The target is a protein adenylyltransferase: MGVKIEIQKLPKELRRKGLEEELADICRRNDIVFMAVFGSFVRGEQNRKSDIDIAIEFDKNSEKSLLDLVRIENELRRIFKRKVDLGIFSSLNPYIIEDVKREMRVFYEKR

The starting antibody Fv, with its heavy chain (HC) and light chain (LC) each numbered sequentially: VH: QVQLQESGPGLVKPSETLSLTCTVSGFSIRDDLWHWVRQAPGKGLEWLGVIDYTEKTFYNTPFTSRLTISVDTSKNQFSLKLSSVTAADTAVYYCARDPDNAFDHWGQGTLVTVSS VL: EIVLTQSPDFQSVTPKEKVTITCRASQSVEKHLHWYQQKPDQSPKLLIKHINQLESGIPSRFSGSGSGTDFTLTINSLEAEDAATYYCQQTLELPVTFGQGTKLEIK

Predicted structure:
């Protein structure tokens, strides 16, 4: 059962050759079952210094520490070649979660 | 052949700043997380903090006002500065590599003595 | 902060005997529990990571077990070179914490 990345769901500015394979690998290695982009890149408000806002979710049986989140964020930064602001989707601030749900583009979700 | 090596002055006067550098060879500092740990003579291990290559840092609570960890990716090094030292800061200081939450490589350690 | 309490603090043991060292966490650390060996005047050496994963190059006489809050390091047939201080470590939460250490000496 492979990881299938829907690269067409990503903002065009973030797409590049080889990205699909790199994202699939990080998801597989880290038990990631959900990945979405939101924020300025989705709204078209980004500039050269904008961070990419990424939300993820782990498999319910995965035991991840805070240190694992830092490592995944760093790897995503290398994959996207840009600063990444990584968050856990289910842990997002309740005051922003509805805005995030409305705008986000889910490019990976395990079914 | 991964190697971490601490370097810096072994003697520091009270109230001054302790400054150490860890040189990493065999791995890129852009990979993994990097920690500082210390051990007072005859005592246990005390975690000081962690840094990644983007300079995201976390410090142990007692040190938040005195400790700065930094990274120089061009030299494959990360560093520690501990200000306002006292005799209680006398310890062997270790740097360590964290690829998967366990510290799989440690430097040999360097003794820093705080004395007049 | 998660406190790790090791038992015993010190143990004098005969070669070829089985040794157990325990580590109790003040709250669950899940699988983020690791064991280190430190010989006099040396840096710590990783023995076992994630409860029971033996690090490459470590003799098979070392093993780890446990879950949640209670963990054990076992040395199945002690050798003289195993005289050292042993530490457990948790990395689930920051700050990273270590147990107080267990010193093993050879009788």
């Amino acid at each position: 059962m492979g990881v299938k990345i829907e690269i067409q769901k990503l903002p065009k500015e973030l797409r590049r050759k080889g990205l699909e394979e790199e994202l699939a690998d990080i998801c597989r290695r880290n038990d990631i079952v959900f990945m979405a982009v939101f924020g300025s890149f989705v709204r078209g408000e980004q500039n050269r210094k904008s961070d990419i806002d990424i939300a993820i979710e782990f498999d319910k049986n995965s035991e991840k520490s805070l240190l694992d989140l830092v490592r995944i964020e760093n790897e995503l930064r290398r994959i996207f070649k840009r600063k990444v602001d990584l968050g856990i989707f289910s842990s997002l601030n309740p005051y922003i979660i509805e805005d995030v749900k409305r705008e986000m583009r889910v490019f990976y979700e395990k079914r | 052949q991964v190697q971490l090596q601490e370097s810096g002055p072994g003697l520091v006067k009270p109230s001054e700043t302790l400054s150490l550098t860890c040189t990493v060879s065999g791995f890129s500092i852009r990979d993994d997380l990097w920690h500082w740990v210390r051990q007072a003579p005859g005592k246990g291990l005390e975690w000081l903090g962690v840094i990644d290559y983007t300079e995201k840092t976390f410090y142990n609570t007692p040190f938040t006002s005195r400790l700065t960890i930094s990274v120089d990716t061009s030299k494959n090094q990360f560093s520690l500065k501990l200000s306002s030292v006292t005799a209680a800061d006398t310890a062997v200081y270790y740097c360590a590599r964290d690829p998967d939450n366990a510290f799989d490589h440690w430097g040999q350690g360097t003794l820093v003595t705080v004395s007049s | 902060e998660i406190v790790l309490t090791q038992s015993p603090d010190f143990q004098s043991v005969t070669p070829k005997e089985k040794v157990t060292i325990t580590c109790r966490a003040s709250q669950s650390v899940e699988k983020h529990l690791h064991w280190y060996q430190q010989k006099p005047d040396q840096s710590p050496k990783l023995l076992i990571k994630h409860i029971n994963q033996l690090e490459s190059g470590i003799p098979s006489r070392f093993s780890g077990s446990g879950s949640g809050t209670d963990f054990t390091l076992t040395i199945n047939s002690l050798e003289a070179e195993d005289a050292a201080t042993y530490y457990c470590q948790q990395t689930l939460e920051l700050p990273v914490t270590f147990g107080q250490g267990t010193k093993l000496e050879i009788k």

All structures and mutation effects described here were computational predictions, not measurements.

## Variant 1: HC 31, 53 and 56

Given HC aspartate 31 to threonine, tyrosine 53 to glutamate and lysine 56 to valine, the antibody was predicted to bind worse than the starting design. HC Val56 lay against target Glu73 and Arg77 but could not replace the lysine's salt bridge to Glu73. HC Glu53 only grazed target Asn74, where the tyrosine had rested, and HC Thr31 made no lasting contact. The lost charge pair was a plausible cause, though the mutations were not separated.

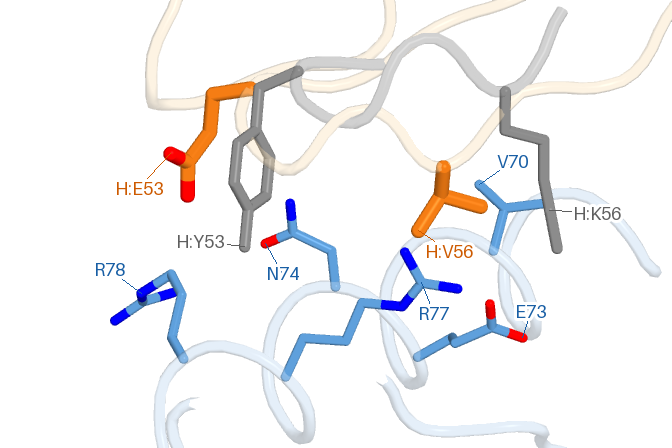
HC lysine 56 to valine and tyrosine 53 to glutamate, with old side chains gray, new ones orange and target residues, including Glu73, Asn74 and Arg77, blue. Throughout, dashed lines are the polar contacts of just the one model drawn; the discussion ignores those that don't recur across predictions.

## Variant 2: LC 32

Mutating LC histidine 32 to phenylalanine improved predicted affinity, and the mutation was carried forward. The histidine had touched target Ser65 and hydrogen-bonded to the backbone of Glu63. Phenylalanine gave up that bond but spread across Glu63, Lys64 and Ser65 of the target loop. Broader coverage apparently outweighed both this loss and that of a hydrogen bond from HC Asn101 to target Arg71.

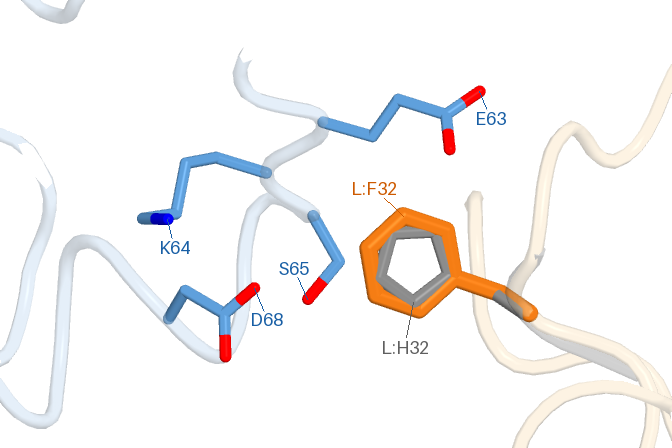
LC histidine 32 to phenylalanine, beside target Glu63, Lys64 and Ser65.

## Variant 3: HC 54

Modelled affinity following HC threonine 54 to glutamate turned out essentially unchanged, so threonine stayed. Both side chains leaned on target Arg77, and the glutamate formed no salt bridge with it. That arginine did pair with HC Asp52, but it also came near the positive HC Lys56, so attraction and repulsion may have cancelled.

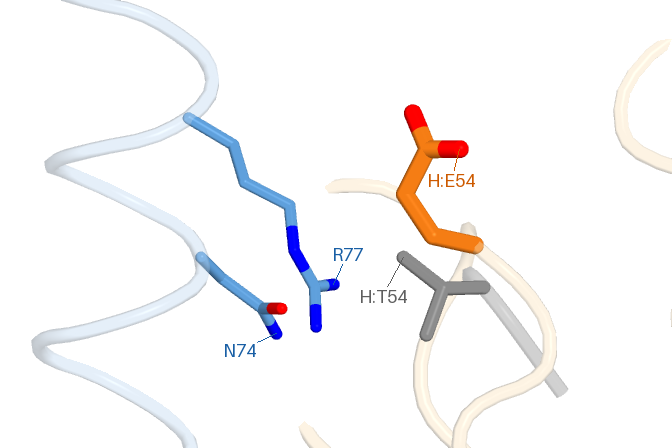
HC threonine 54 to glutamate, with target Asn74 and Arg77.

## Variant 4: HC 53

With HC tyrosine 53 to valine, computed binding came out about equal to the best design so far, and the mutation was not kept. The tyrosine had rested against target Asn74, whereas the smaller valine only brushed Asn74 and Arg77. This suggested that the ring contributed little despite its contact.

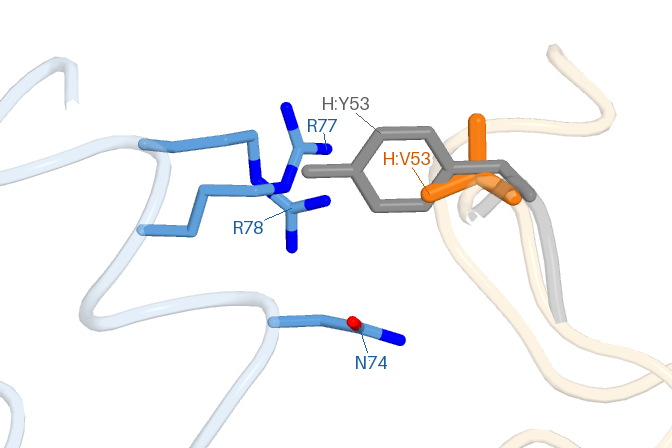
HC tyrosine 53 to valine, near target Asn74, Arg77 and Arg78.

## Variant 5: HC 52, LC 30 and 32

An antibody given HC aspartate 52 to asparagine, LC glutamate 30 to leucine and LC phenylalanine 32 back to histidine was expected to bind no differently, and none was adopted. HC Asn52 preserved the hydrogen bond to target Asn74. LC Leu30 removed a negative charge beside target Glu63, while LC His32 regained its backbone bond there but lost contact with Lys64. Charge relief, or a new salt bridge from HC Asp31 to target Arg78, may have offset losing the phenylalanine.

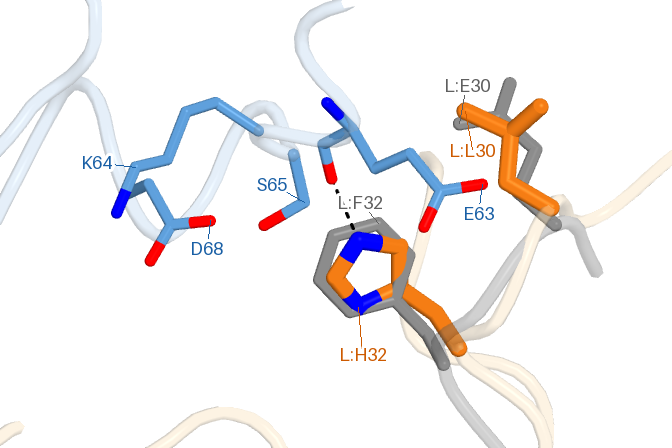
LC phenylalanine 32 to histidine and glutamate 30 to leucine, with target Glu63, Lys64 and Ser65.

## Variant 6: HC 100

Mutating HC aspartate 100 to tryptophan sharply weakened predicted affinity, and the aspartate was retained. Each residue made only glancing contact with target Arg71, so the contacts did not explain the drop. The aspartate may have complemented the arginine's charge at a distance or supported the shape of its own CDR-H3 loop.

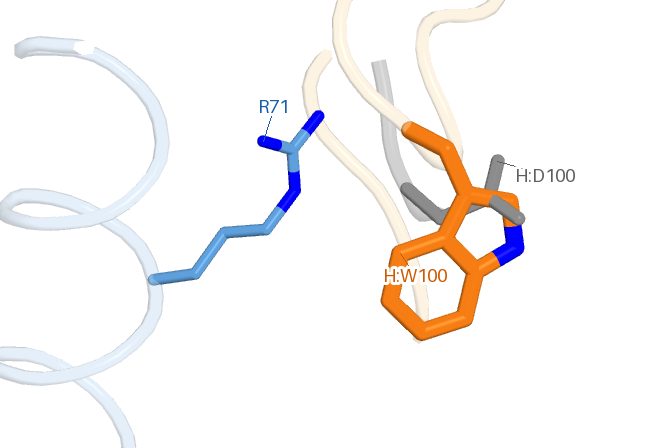
HC aspartate 100 to tryptophan, next to target Arg71.

## Variant 7: LC 30, 31 and 94

Following LC glutamate 30 to histidine, lysine 31 to tyrosine and leucine 94 to valine, computed affinity turned out much the same, and the set was dropped. LC His30 removed the like charge near target Glu63, and LC Tyr31 hydrogen-bonded to that residue's backbone. LC Val94 touched target Leu66 as well as Leu67, but HC Leu33 lost target Val70. The apparent local gains brought no net benefit.

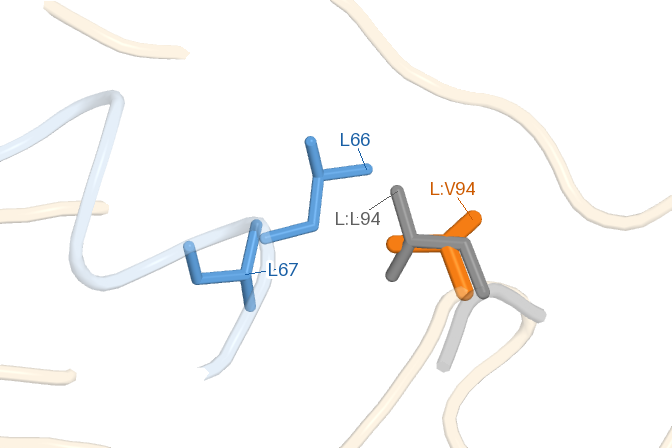
LC leucine 94 to valine, with target Leu66 and Leu67.

## Variant 8: LC 92

With LC leucine 92 to arginine, modelled binding came out level with the best design so far, so leucine remained. Both residues merely skimmed target Lys64, Ser65 and Leu66, which probably explained why such different chemistry was tolerated. A new backbone hydrogen bond between LC Lys31 and target Glu63 gave no evident advantage.

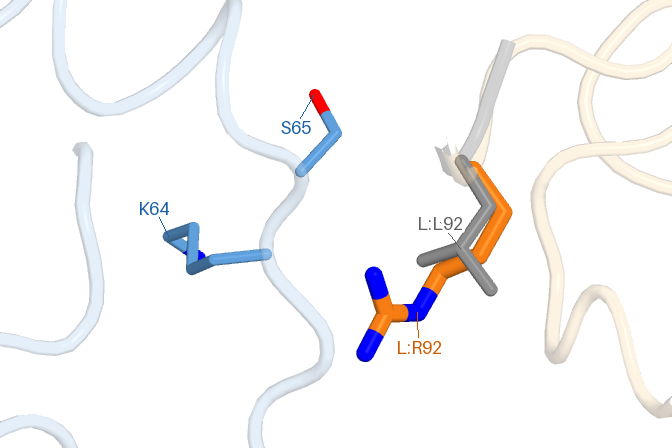
LC leucine 92 to arginine, near target Lys64 and Ser65.

## Variant 9: HC 54

Given HC threonine 54 to phenylalanine, the antibody was predicted to bind better, and this became the best design so far. Threonine had reached only target Arg77, while the ring covered Asn74, Arg77 and Arg78 along the helix. Aromatic rings can lie against arginine's long chain and flat charged tip. That fit seemingly outweighed HC Tyr53 loosening from target Asn74 and HC Arg30 nearing the like-charged target Arg78.

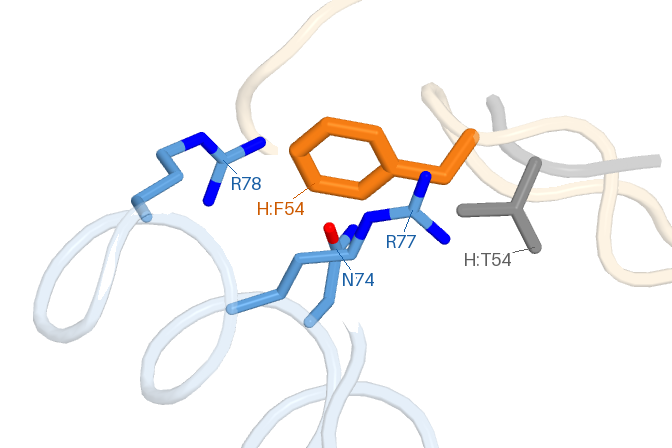
HC threonine 54 to phenylalanine, with target Asn74, Arg77 and Arg78.

## Variant 10: HC 52 and 54, LC 92

Combining HC aspartate 52 to leucine, HC phenylalanine 54 to asparagine and LC leucine 92 to asparagine greatly weakened predicted affinity, and all three were discarded. HC Asn54 scarcely reached the helix the ring had covered, and HC Leu52 placed a nonpolar group against target Val70 and the polar Asn74. LC Asn92 kept the backbone-to-backbone hydrogen bond with target Leu66, making the HC mutations the likelier causes.

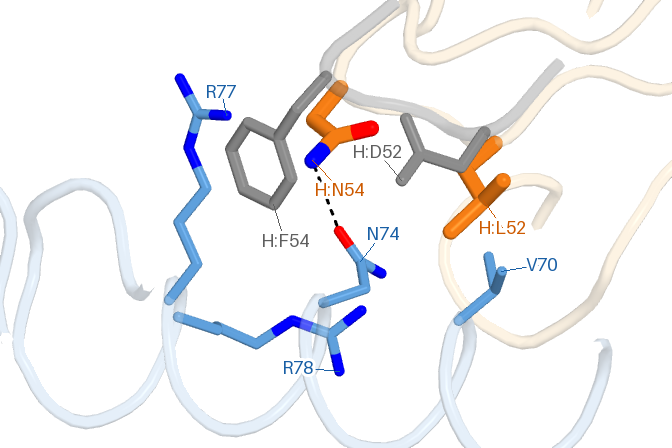
HC phenylalanine 54 to asparagine and aspartate 52 to leucine, with target Val70, Asn74, Arg77 and Arg78.

## Variant 11: LC 32

Computed affinity following LC phenylalanine 32 to lysine turned out lower, so phenylalanine stayed. The lysine gained a salt bridge to target Asp68 and a hydrogen bond to the Glu63 backbone, but it lay against only Lys64. HC Phe54 also slipped off target Arg78. Polar bonds must compete with water, and here they apparently did not repay the lost coverage.

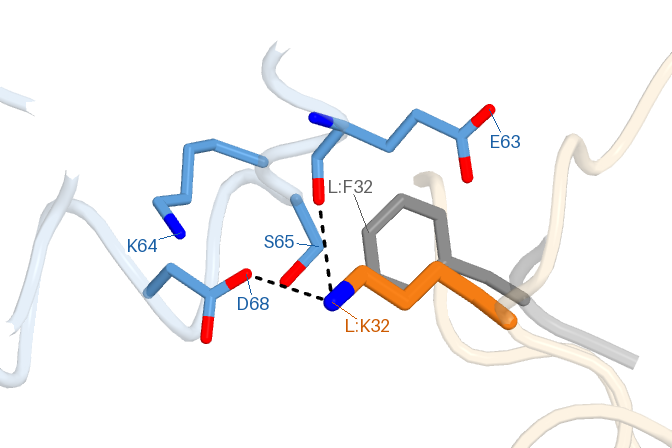
LC phenylalanine 32 to lysine, among target Glu63, Lys64, Ser65 and Asp68.

## Variant 12: LC 52

With LC asparagine 52 to serine, predicted binding came out about equal to the best design so far, which therefore stood. Neither residue at this CDR-L2 position made a stable contact with the target, consistent with the neutral result.

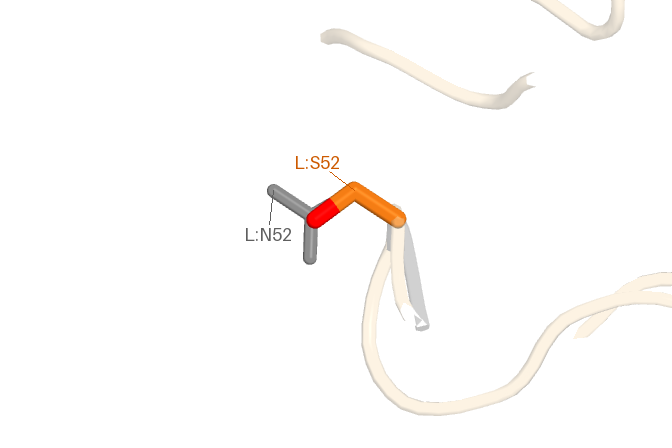
LC asparagine 52 to serine, with no target residue close enough to show.

## Variant 13: HC 33 and 53, LC 52

Given HC leucine 33 to methionine, HC tyrosine 53 to proline and LC asparagine 52 to serine, the antibody was expected to bind better, and all three were carried forward. HC Met33 kept target Val70 and Arg71 but released Leu67, which HC Phe58 picked up. HC Pro53 hardly met the target, and LC Ser52, neutral alone, still made no stable contact. Flexible methionine may have fitted the helix better, or proline may have stiffened CDR-H2, but neither was tested alone.

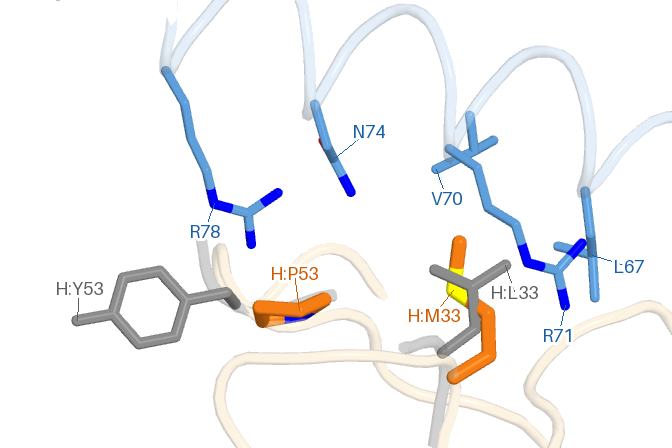
HC leucine 33 to methionine and tyrosine 53 to proline, with target Leu67, Val70, Arg71 and Asn74.

## Variant 14: HC 54

Mutating HC phenylalanine 54 to aspartate cut modelled affinity severely, and the ring was retained. The aspartate still touched target Asn74 and Arg77 but lost Arg78 and formed no salt bridge. The backbone hydrogen bond between HC Arg30 and target Arg78 also disappeared, as did HC Phe58's contact with target Leu67. These target arginines seemed to favor a broad surface over a small opposite charge.

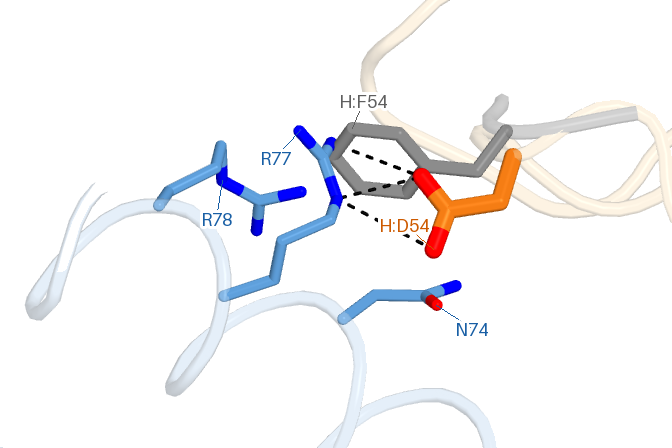
HC phenylalanine 54 to aspartate, beside target Asn74, Arg77 and Arg78.

## Variant 15: HC 33 and 54, LC 30

Following HC methionine 33 back to leucine, HC phenylalanine 54 to serine and LC glutamate 30 to leucine, predicted affinity turned out lower, and none was kept. HC Leu33 regained target Leu67, and LC Leu30 removed the like charge by target Glu63. However, HC Ser54 reached only target Arg77, and HC Asp52 lost its hydrogen bond to target Asn74. Losing the ring was a likely contributor, given the earlier results there.

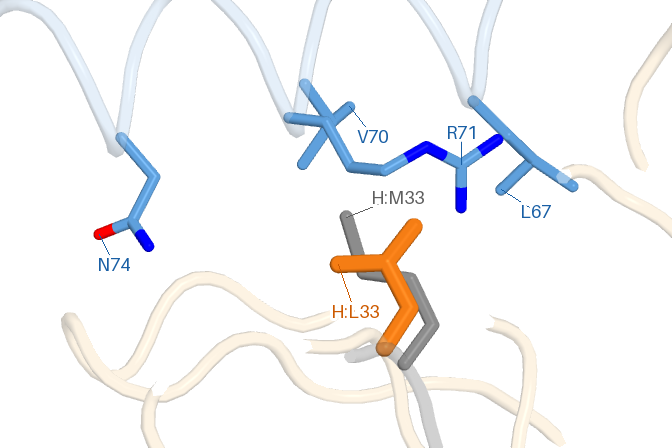
HC methionine 33 to leucine, with target Leu67, Val70, Arg71 and Asn74.

## Variant 16: HC 52

With HC aspartate 52 to leucine alone, computed binding came out far weaker than for the best design so far, so aspartate stayed. Leucine could not hydrogen-bond to target Asn74 and instead settled against Leu67, Val70 and Arg71. Meanwhile, HC Phe54 lost target Arg77, HC Met33 lost target Val70, and HC Arg30 lost its bond to target Arg78. The added nonpolar contact apparently came at the price of shifting the surrounding interface.

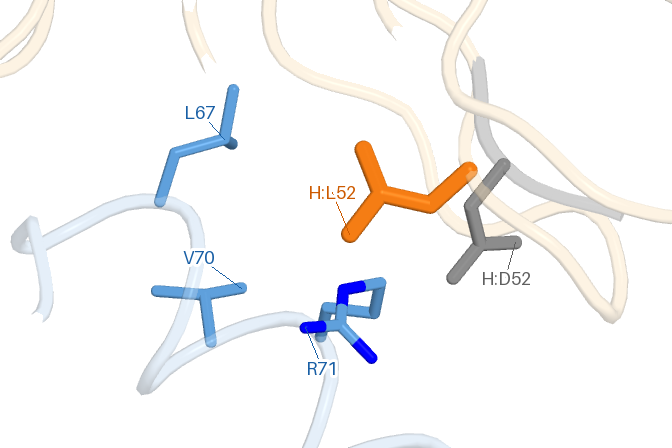
HC aspartate 52 to leucine, with the previous antibody overlaid on the new pose beside target Leu67, Val70 and Arg71.

## Variant 17: HC 56

Given HC lysine 56 to arginine, the antibody was predicted to bind about as well as before, and lysine was retained. Both formed a salt bridge with target Glu73, suggesting that the positive charge mattered more than the shape carrying it.

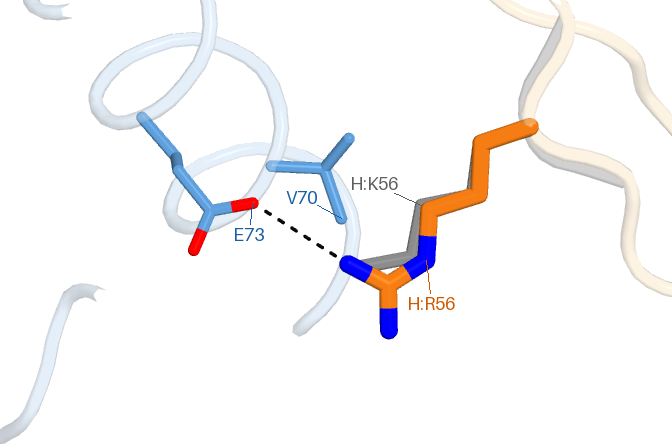
HC lysine 56 to arginine, with target Val70 and Glu73.

## What the predictions favored

The best design overall was variant 13: VH: QVQLQESGPGLVKPSETLSLTCTVSGFSIRDDMWHWVRQAPGKGLEWLGVIDPFEKTFYNTPFTSRLTISVDTSKNQFSLKLSSVTAADTAVYYCARDPDNAFDHWGQGTLVTVSS VL: EIVLTQSPDFQSVTPKEKVTITCRASQSVEKFLHWYQQKPDQSPKLLIKHISQLESGIPSRFSGSGSGTDFTLTINSLEAEDAATYYCQQTLELPVTFGQGTKLEIK

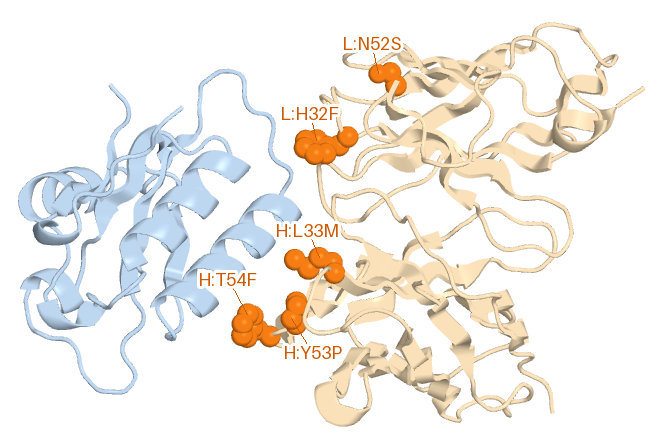
The final complex, with the target pale blue, the antibody pale orange and side chains that differ from the start as orange spheres.

This design carried HC Met33, Pro53 and Phe54 with LC Phe32 and Ser52. Its interface was modelled with confidence, and it was predicted to bind far better than the starting design.

The predictions most clearly favored two aromatic rings: one at HC 54 across target Asn74, Arg77 and Arg78, and one at LC 32 across the target loop from Glu63 to Ser65. They also favored a small polar residue at HC 52 that could hydrogen-bond to target Asn74, and probably a positive charge at HC 56 opposite target Glu73. Between the rings, the nonpolar HC Met33, HC Phe58 and LC Leu94 covered target Leu66, Leu67 and Val70. HC Asp98 paired with target Arg71, and HC Asn101 hydrogen-bonded to target Ser65 and Asp68, although neither position was varied.

HC 53, LC 52 and LC 92 tolerated the single mutations tried. The predictions argued against leucine at HC 52, tryptophan at HC 100, and trading the rings for aspartate at HC 54 or lysine at LC 32, even with an opposite charge nearby on the target.